The target was a DUF1971 domain-containing protein from Sphingorhabdus profundilacus.

Target sequence: MSCAVWRDYGHIPSDDFLMSHVQGYTLPVNAACYRTLGPWNTDEIPTGLKGQHQLKAGSWAVIKILSGKIDFVWDDESAKPAITLEARMELTVPPLVLHHLVPDGPVAMTLSFYREGQTV

Starting minibinder sequence: QSASEQLKEGLEELREERKKKGILSEEIKKDFKEAIELVEKGEEYSRKLKKILKRIPNTPDFLYIFLNQ

Modelled complex:
């Protein structure tokens, strides 16, 4: 399974300023997608995403909700509130931050994994 | 596509990538074989697979989402 073929349209989807970005995290400029998984329906979501986990140093992920909704919970000490991710929303997940997903009804979603490029 | 099938596919692709880059030692090749066989058995593989993945250098995060936490 390869990463999605990417055209550079200058950035975020057309309706992005309204609902597309839920948190302040953005991918590093040099990050490259190396794997896209899904689309998954509710029953297809891998179990590891529902338990507390984190990405390795230098690794990022982007969750995209195609339909329905799912709850995202930050499990680190930052005390950030849980987020209900709904259709047309995406969330960028940084390295080394514990988190998990909580299914809440029907959803369709994708998950793309990114690796930071080497500096300099 | 089931979680086990996605995990197996990911392991196979990673092994092939390492082979093409010339970084697939006989020891690591054995580790991939063990990992794939565990997934094919369809048993509780999370603990054993985590141990194998730790022996394989630089395993990517996407493999771990298929394992029980």
């Amino acid at each position: 399974m390869s990463c999605a073929v990417w055209r550079d349209y200058g950035h975020i989807p057309s309706d992005d300023f309204l609902m597309s970005h839920v948190q302040g995290y953005t991918l590093p400029v040099n990050a490259a997608c190396y794997r896209t998984l899904g689309p998954w329906n509710t029953d297809e979501i891998p179990t590891g995403l529902k338990g507390q986990h984190q990405l390795k140093a230098g690794s990022w992920a982007v969750i995209k909700i195609l339909s329905g909704k799912i709850d995202f919970v930050w499990d680190d000490e930052s005390a950030k509130p849980a987020i209900t991710l709904e259709a047309r929303m995406e969330l960028t997940v940084p390295p080394l931050v514990l988190h998990h997903l909580v299914p809440d009804g029907p959803v369709a979603m994708t998950l793309s994994f990114y690796r930071e490029g080497q500096t300099v | 596509q089931s979680a086990s099938e996605q995990l197996k596919e990911g392991l196979e692709e990673l092994r092939e990538e390492r082979k093409k880059k010339g970084i697939l030692s006989e020891e690591i090749k054995k580790d991939f074989k063990e990992a794939i066989e565990l997934v094919e058995k369809g048993e509780e593989y999370s603990r054993k697979l985590k141990k194998i993945l730790k022996r394989i250098p630089n395993t990517p995060d996407f493999l771990y989402i298929f394992l029980n936490q």

All structures and binding outcomes described here were predicted by computation, and none was measured.

In the first step, the predicted effect of the binder substitutions Phe62Met/Ile65Leu/Gln69His on binding was strongly negative. No reliable bound arrangement emerged, and the starting design remained the baseline. In its fourth helix, Phe62 had rested against target Tyr34, Arg35, Leu37 and Phe113, and Ile65 against target Leu37, Trp40, Pro46, Leu49 and Phe113. Terminal Gln69 had met target Gly48 and Gly51. The replacements in the helix were still hydrophobic, so shape may have mattered.

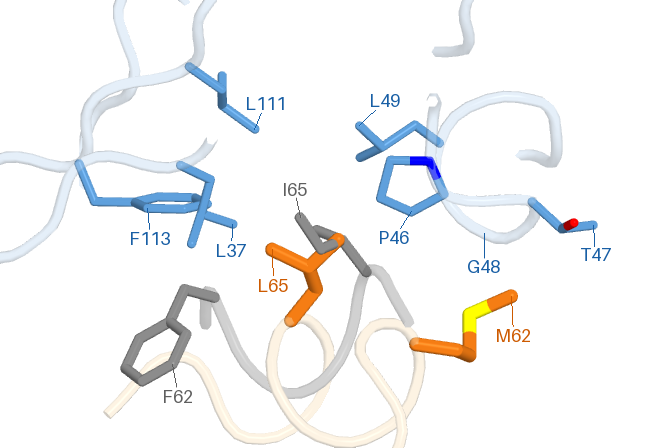
Ile65Leu/Phe62Met near target Leu37, Pro46, Leu49 and Phe113, with old side chains gray, new ones orange and target residues blue. Only one of the repeated predictions is pictured each time, with dashes for its possible hydrogen bonds; some don't hold up in repeat predictions, and the text doesn't count them.

With Gln6Glu/Ile65Val/Asn68Pro, binding was expected to increase, and this variant became the baseline. Glu6, in the first helix, kept a hydrogen bond to target Trp40 and added one to the backbone of target Gly38. The smaller Val65 gave up target Leu37 and Trp40 but retained Pro46, Leu49, Phe113 and a backbone hydrogen bond with Gly48. Pro68 lost the asparagine's hydrogen bond to target Thr47. No single substitution could be credited.

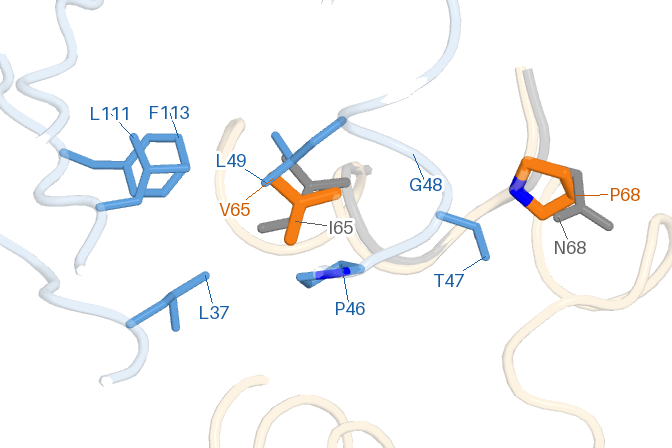
Ile65Val/Asn68Pro near target Pro46, Thr47, Gly48 and Leu49.

Once Glu6Asp/Phe62Lys/Tyr64Leu was made, the binder was predicted to grip far more loosely than the baseline, with no dependable placement on the target. Tyr64 had only grazed target Gly48 and Lys56. The likelier cause was Lys62, which replaced a well-packed ring with a positive charge beside target Arg35.

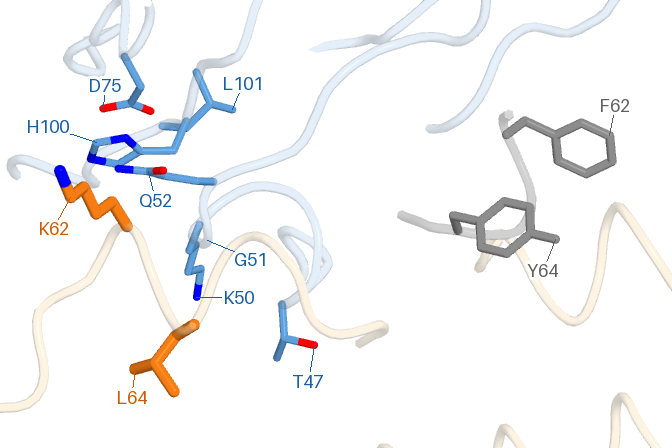
Phe62Lys/Tyr64Leu laid onto the earlier design's pose, with target Thr47, Lys50, Gly51 and Gln52.

Checked in silico, Glu6Phe/Val65Thr looked like a major downgrade and gave no trustworthy complex. Phenylalanine could not reproduce the side-chain hydrogen bonds of Glu6. Threonine resembles valine in shape, but its hydroxyl probably suited the nonpolar patch of target Pro46, Leu49 and Phe113 poorly.

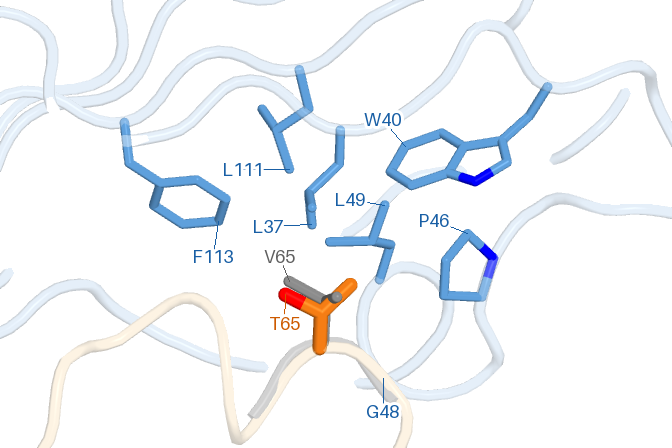
Val65Thr near target Pro46, Leu49 and Phe113.

The computed effect of Asp61Glu/Phe62Met was highly detrimental, leaving the binding mode unresolved. Asp61, in the fourth helix, had nestled against target Leu55, Lys56 and Phe113 while hydrogen bonding to Ser59 and the Lys56 backbone. Glutamate preserved the charge, but its extra length may have spoiled that geometry, and the neighboring ring was lost as well.

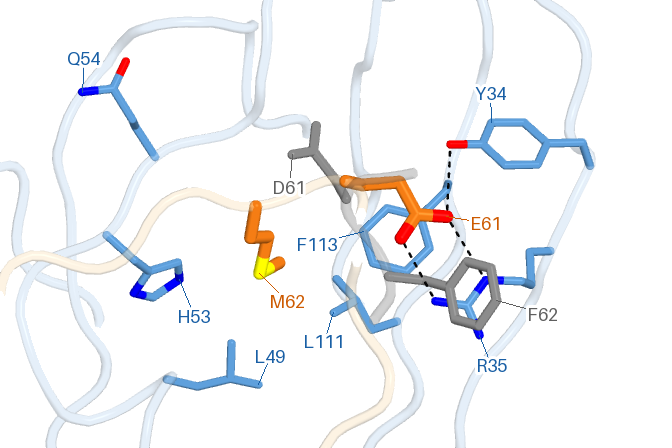
Asp61Glu/Phe62Met near target Tyr34, Arg35 and Phe113.

The predicted effect of Glu12Lys/Val65Ile was neutral, and the baseline was retained. Position 12, in the first helix, had no lasting target contact with either charge. Ile65 reached target Trp40 again and binder Pro68 settled against target Thr47, but binder Glu6 lost its hydrogen bonds. These changes may have offset one another.

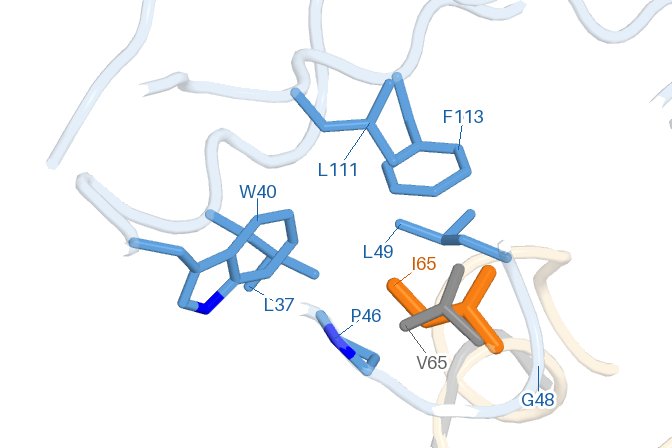
Val65Ile near target Trp40, Pro46, Leu49 and Phe113.

With Phe62Leu/Gln69Glu, binding was expected to fall sharply, and the binder could not be placed with confidence. Leucine probably could not cover the surface that the flat ring had shared with target Tyr34, Arg35, Leu37 and Phe113. Glu69 also added charge where glutamine had lain against target Gly48, Gly51 and His53.

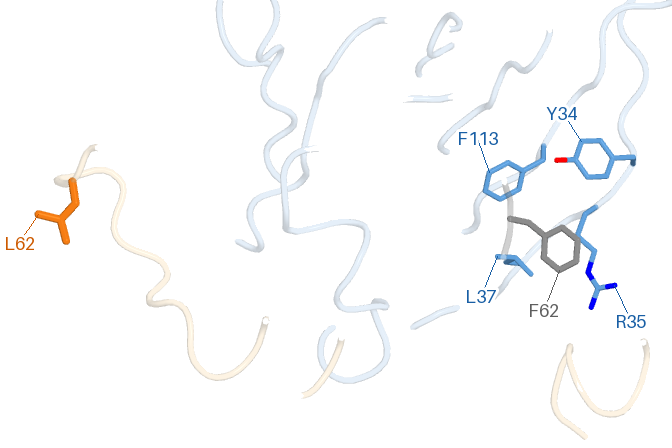
Phe62Leu laid onto the earlier design's pose, with target Tyr34, Arg35, Leu37 and Phe113.

After Glu13Met/Phe62Ala/Tyr64Glu, the modelled grip was much looser than the baseline's, and no convincing complex formed. Methionine could not keep the salt bridge from Glu13, in the first helix, to target Arg35, and alanine removed nearly all of the side chain at 62. Either loss seemed more serious than replacing the peripheral Tyr64.

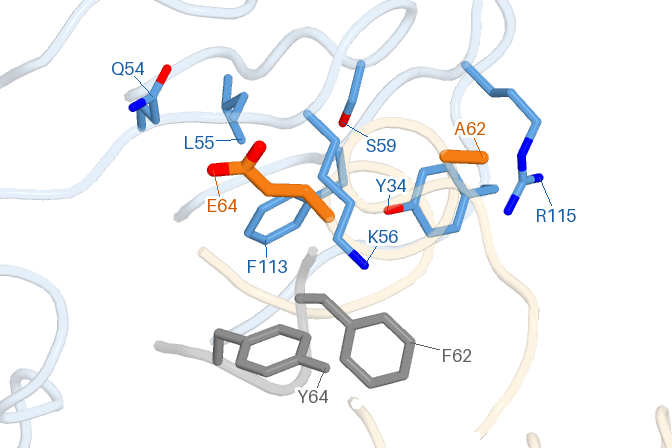
Phe62Ala/Tyr64Glu laid onto the earlier design's pose, with target Tyr34, Lys56, Phe113 and Arg115.

In silico, Tyr64Arg/Leu67Val looked no better or worse than the baseline and was not kept. Arg64 leaned on target Lys56, while Val67, in the terminal loop, only brushed target Gly48. Binder Glu6 gained packing on target Leu37, but binder Thr59, Pro60 and Gln69 lost contacts with target Lys56, Tyr34 and Gly51, respectively. The edge of the interface apparently tolerated some rearrangement.

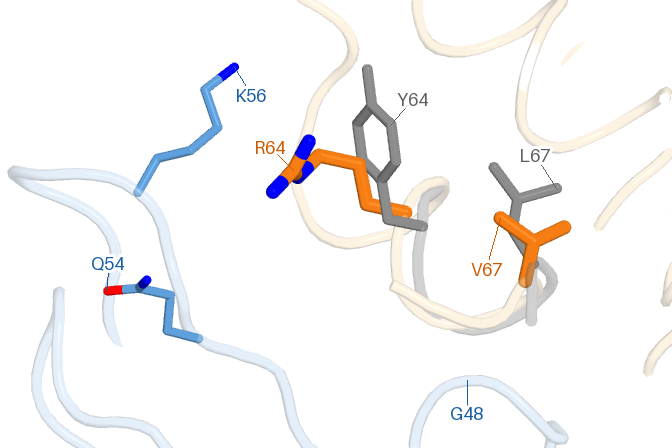
Tyr64Arg/Leu67Val near target Gly48, Gln54 and Lys56.

The computed effect of Glu6Leu/Asp61Lys was very unfavorable, with no well-defined bound position. Leu6 lacked the glutamate's hydrogen-bonding group. Lys61 replaced a short acceptor with a long, positively charged donor next to target Lys56, a plausible mismatch in both size and charge.

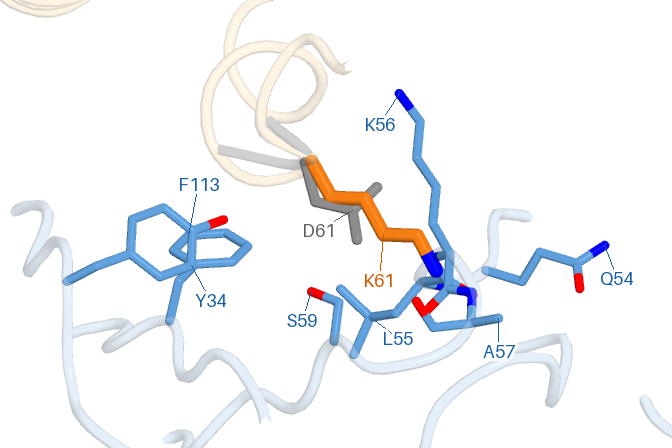
Asp61Lys laid onto the earlier design's pose, with target Leu55, Lys56, Ser59 and Phe113.

The predicted effect of Val65Leu/Leu67Ala was strongly negative, and the complex was left uncertain. Leu67 had scarcely reached target Thr47 and Gly48, so position 65 was the likelier cause. Valine and isoleucine both branch at the beta carbon, whereas leucine branches farther out and may have fitted poorly against target Pro46, Leu49 and Phe113.

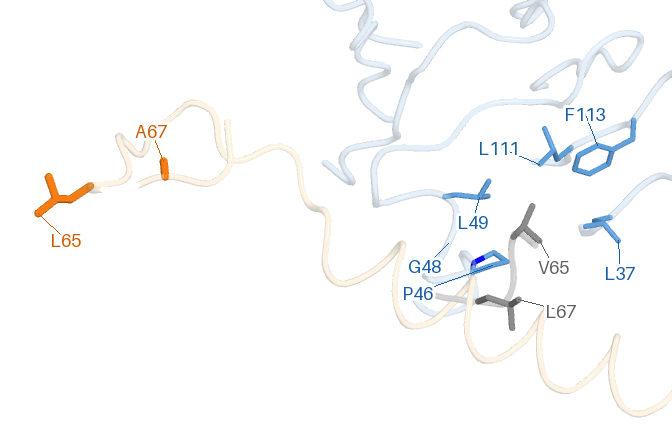
Val65Leu/Leu67Ala laid onto the earlier design's pose, with target Pro46, Leu49 and Phe113.

With Glu6Leu/Tyr45Phe, binding was expected to decrease. Leu6 lost the hydrogen bonds to target Gly38 and Trp40, loop residue 45 lost its faint contact with target Thr47, and binder Phe62 slipped off target Leu37. The complex nevertheless survived with Leu6, which suggested that Asp61Lys had been important in the earlier, larger decline.

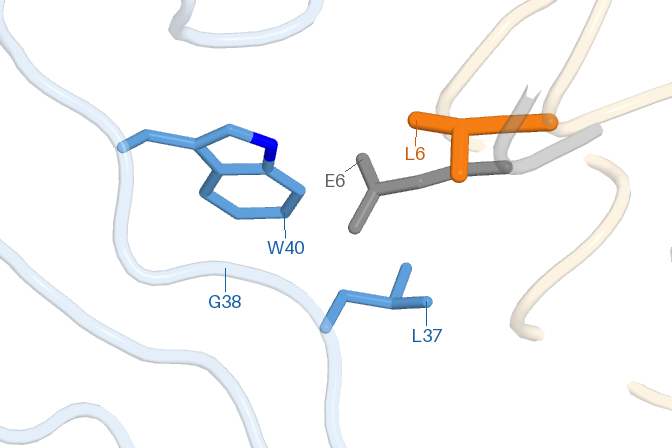
Glu6Leu near target Leu37, Gly38 and Trp40.

Once Lys51Arg/Thr59Val was made, the binder was predicted to hold about as tightly as the baseline, which stayed in place. Position 51, in the third helix, made no persistent target contact. In the loop before the fourth helix, Val59 kept a backbone hydrogen bond to target Lys56 but lost the one made by threonine's hydroxyl, which therefore seemed dispensable.

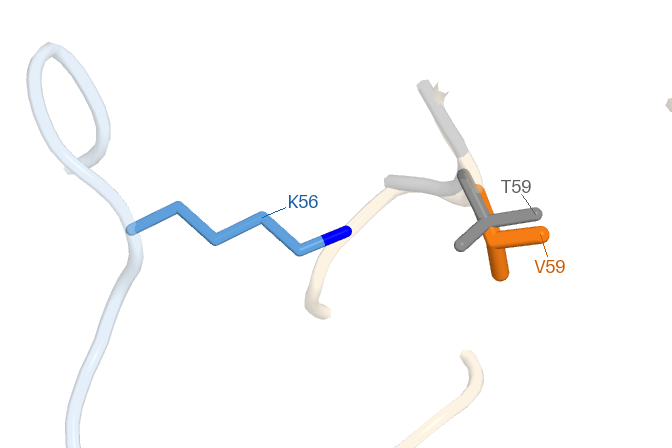
Thr59Val beside target Lys56.

Checked in silico, Asp61Asn/Phe66Tyr looked like a severe downgrade, without a credible docked arrangement. Asparagine kept aspartate's size but lost its charge and exchanged an acceptor for a donor, possibly upsetting the bonds to target Lys56 and Ser59. Tyr66 added a hydroxyl to a loop residue that had packed against nonpolar target Leu37 and Pro46. Either could have been responsible.

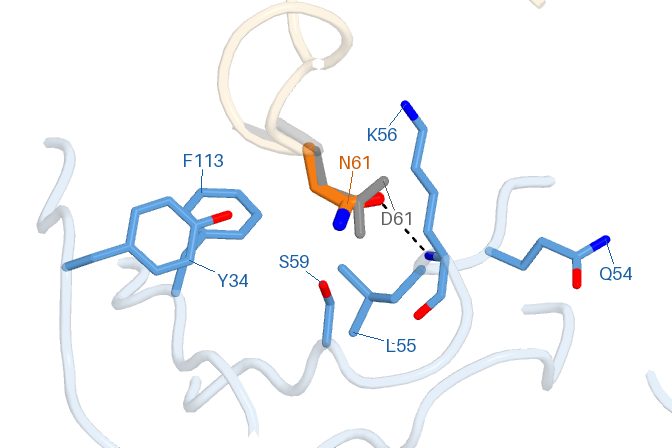
Asp61Asn near target Leu55, Lys56, Ser59 and Phe113.

The computed effect of Arg18Leu/Lys20Glu was favorable, and the variant became the baseline. Neither position, both in the first helix, held the target before or after. Binder Glu6, however, exchanged its hydrogen bonds to target Gly38 and Trp40 for a salt bridge with Arg35, and binder Glu9 also paired with that arginine. The effect was presumably indirect, perhaps through helix placement or reduced positive charge.

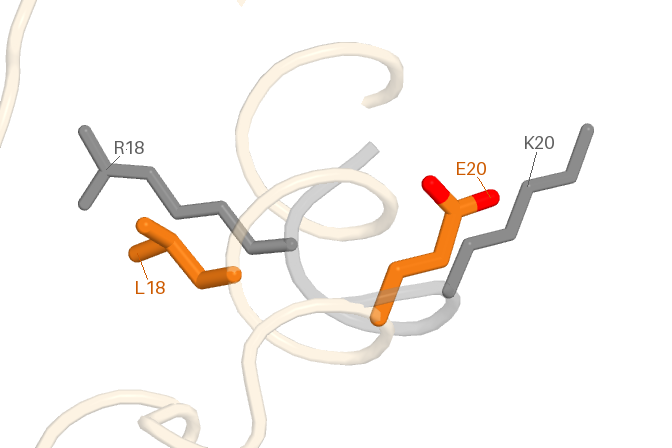
Arg18Leu/Lys20Glu, with no target residue close enough to be drawn.

The predicted effect of Glu6Asp/Asp61Thr was negative. Asp6 kept the salt bridge to target Arg35 and packed against Leu37. Thr61 retained target Leu55, Phe113 and the hydrogen bond to the Lys56 backbone, but lost packing on Lys56 and hydrogen bonds to Ser59 and Tyr34. A short polar residue thus seemed able to replace only part of what Asp61 did.

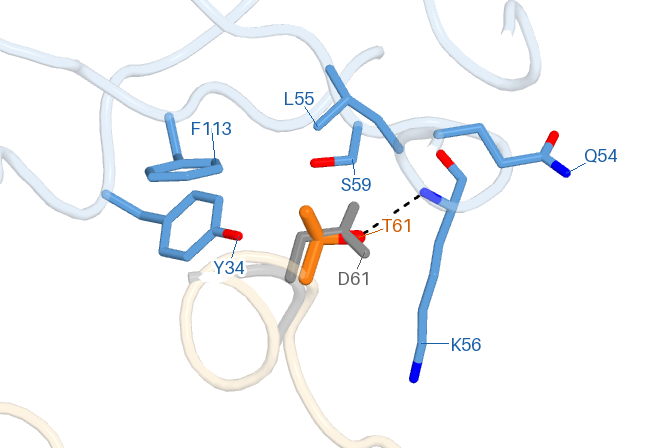
Asp61Thr near target Tyr34, Lys56, Ser59 and Phe113.

With Leu7Met/Leu67Gln, binding was expected to increase, and both substitutions entered the baseline. Position 7, in the first helix, still had no stable target contact, and Gln67 skimmed target Thr47 and Gly48 as leucine had. Target Leu37 now packed against binder Val65 instead of Phe66. These small shifts did not clearly explain the gain.

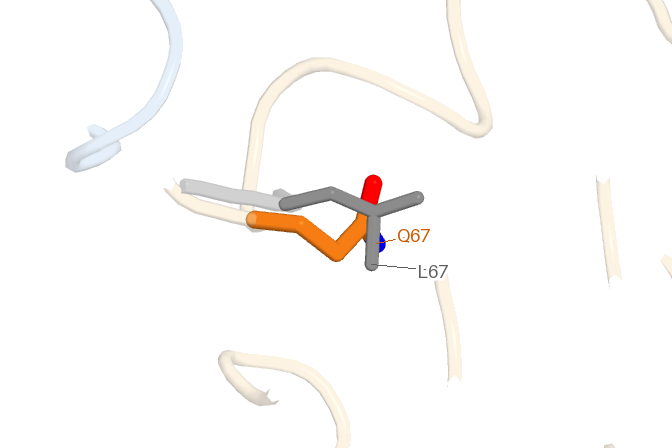
Leu67Gln, with no target residue close enough to be drawn.

After Glu9His/Asp61Met, the modelled grip was far looser than the baseline's, and no reliable complex remained. His9 removed a carboxylate that had paired with target Arg35. Met61 could still offer nonpolar packing, but was ill suited to reproducing aspartate's hydrogen bonds to target Ser59 and the Lys56 backbone.

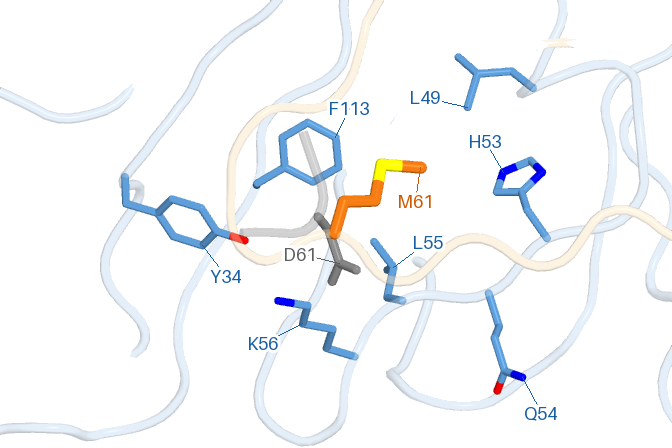
Asp61Met near target Tyr34, Leu55, Lys56 and Phe113.

In silico, Tyr45His/Gln67Tyr looked like a large downgrade. His45 lost the tyrosine's light touch on target Thr47, while Tyr67 remained marginal. Binder Glu6 left target Arg35 and Leu37 and returned to Gly38 and Trp40, binder Thr59 lost a hydrogen bond to target Lys56, and binder Phe66 regained target Leu37. The contacts did not readily account for so large a decline.

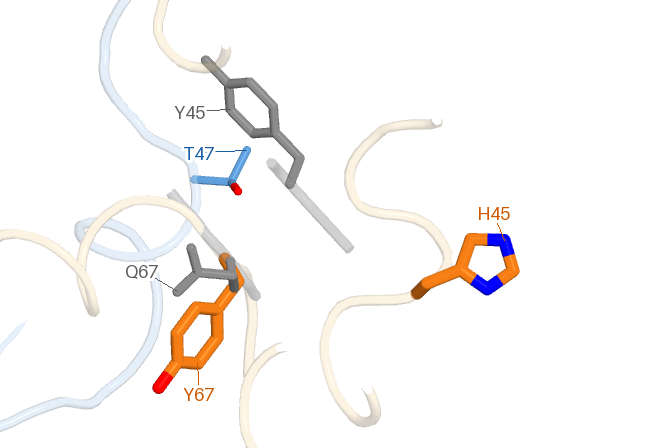
Gln67Tyr/Tyr45His near target Thr47.

The best design overall carried Gln6Glu/Leu7Met/Arg18Leu/Lys20Glu/Ile65Val/Leu67Gln/Asn68Pro. It was predicted to bind far better than the starting design, and its interface was modelled with confidence.

Final sequence: QSASEEMKEGLEELREELKEKGILSEEIKKDFKEAIELVEKGEEYSRKLKKILKRIPNTPDFLYVFQPQ

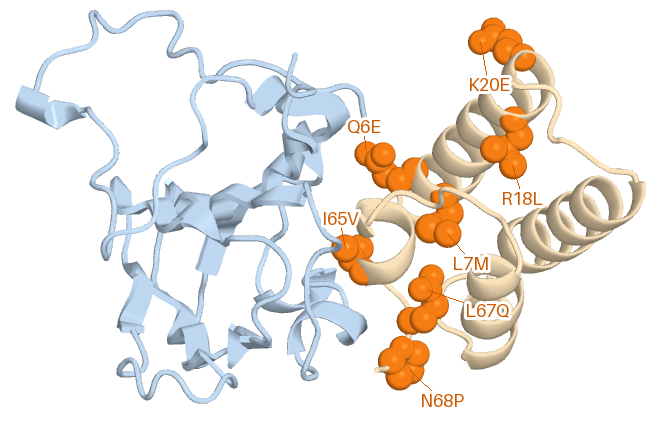
The whole final complex, with the target pale blue, the binder pale orange and side chains that differ from the start as orange spheres.

The predictions favored an interface centered on binder positions 61, 62 and 65, although every substitution there was tested alongside others. Position 61 favored aspartate, hydrogen bonded to target Ser59 and the Lys56 backbone. Position 62 favored phenylalanine against target Tyr34, Arg35, Leu37 and Phe113. Position 65 favored valine or isoleucine against the nonpolar patch around target Pro46 and Leu49. Around this core, the best design placed glutamates at 6, 9 and 13 to pair with target Arg35, Phe66 against target Pro46, and Gln69 along target Gly48, Gly51 and His53.

The predictions argued against longer or uncharged residues at 61, nonaromatic residues at 62, leucine or threonine at 65, and removal of the acids facing target Arg35. Binder positions 59 and 64 appeared more permissive, but replacing Tyr45 accompanied weaker predicted binding despite its minimal contact. Overall, the modelled target favored a preserved, closely fitting core, with variation confined to the rim and to positions outside the interface.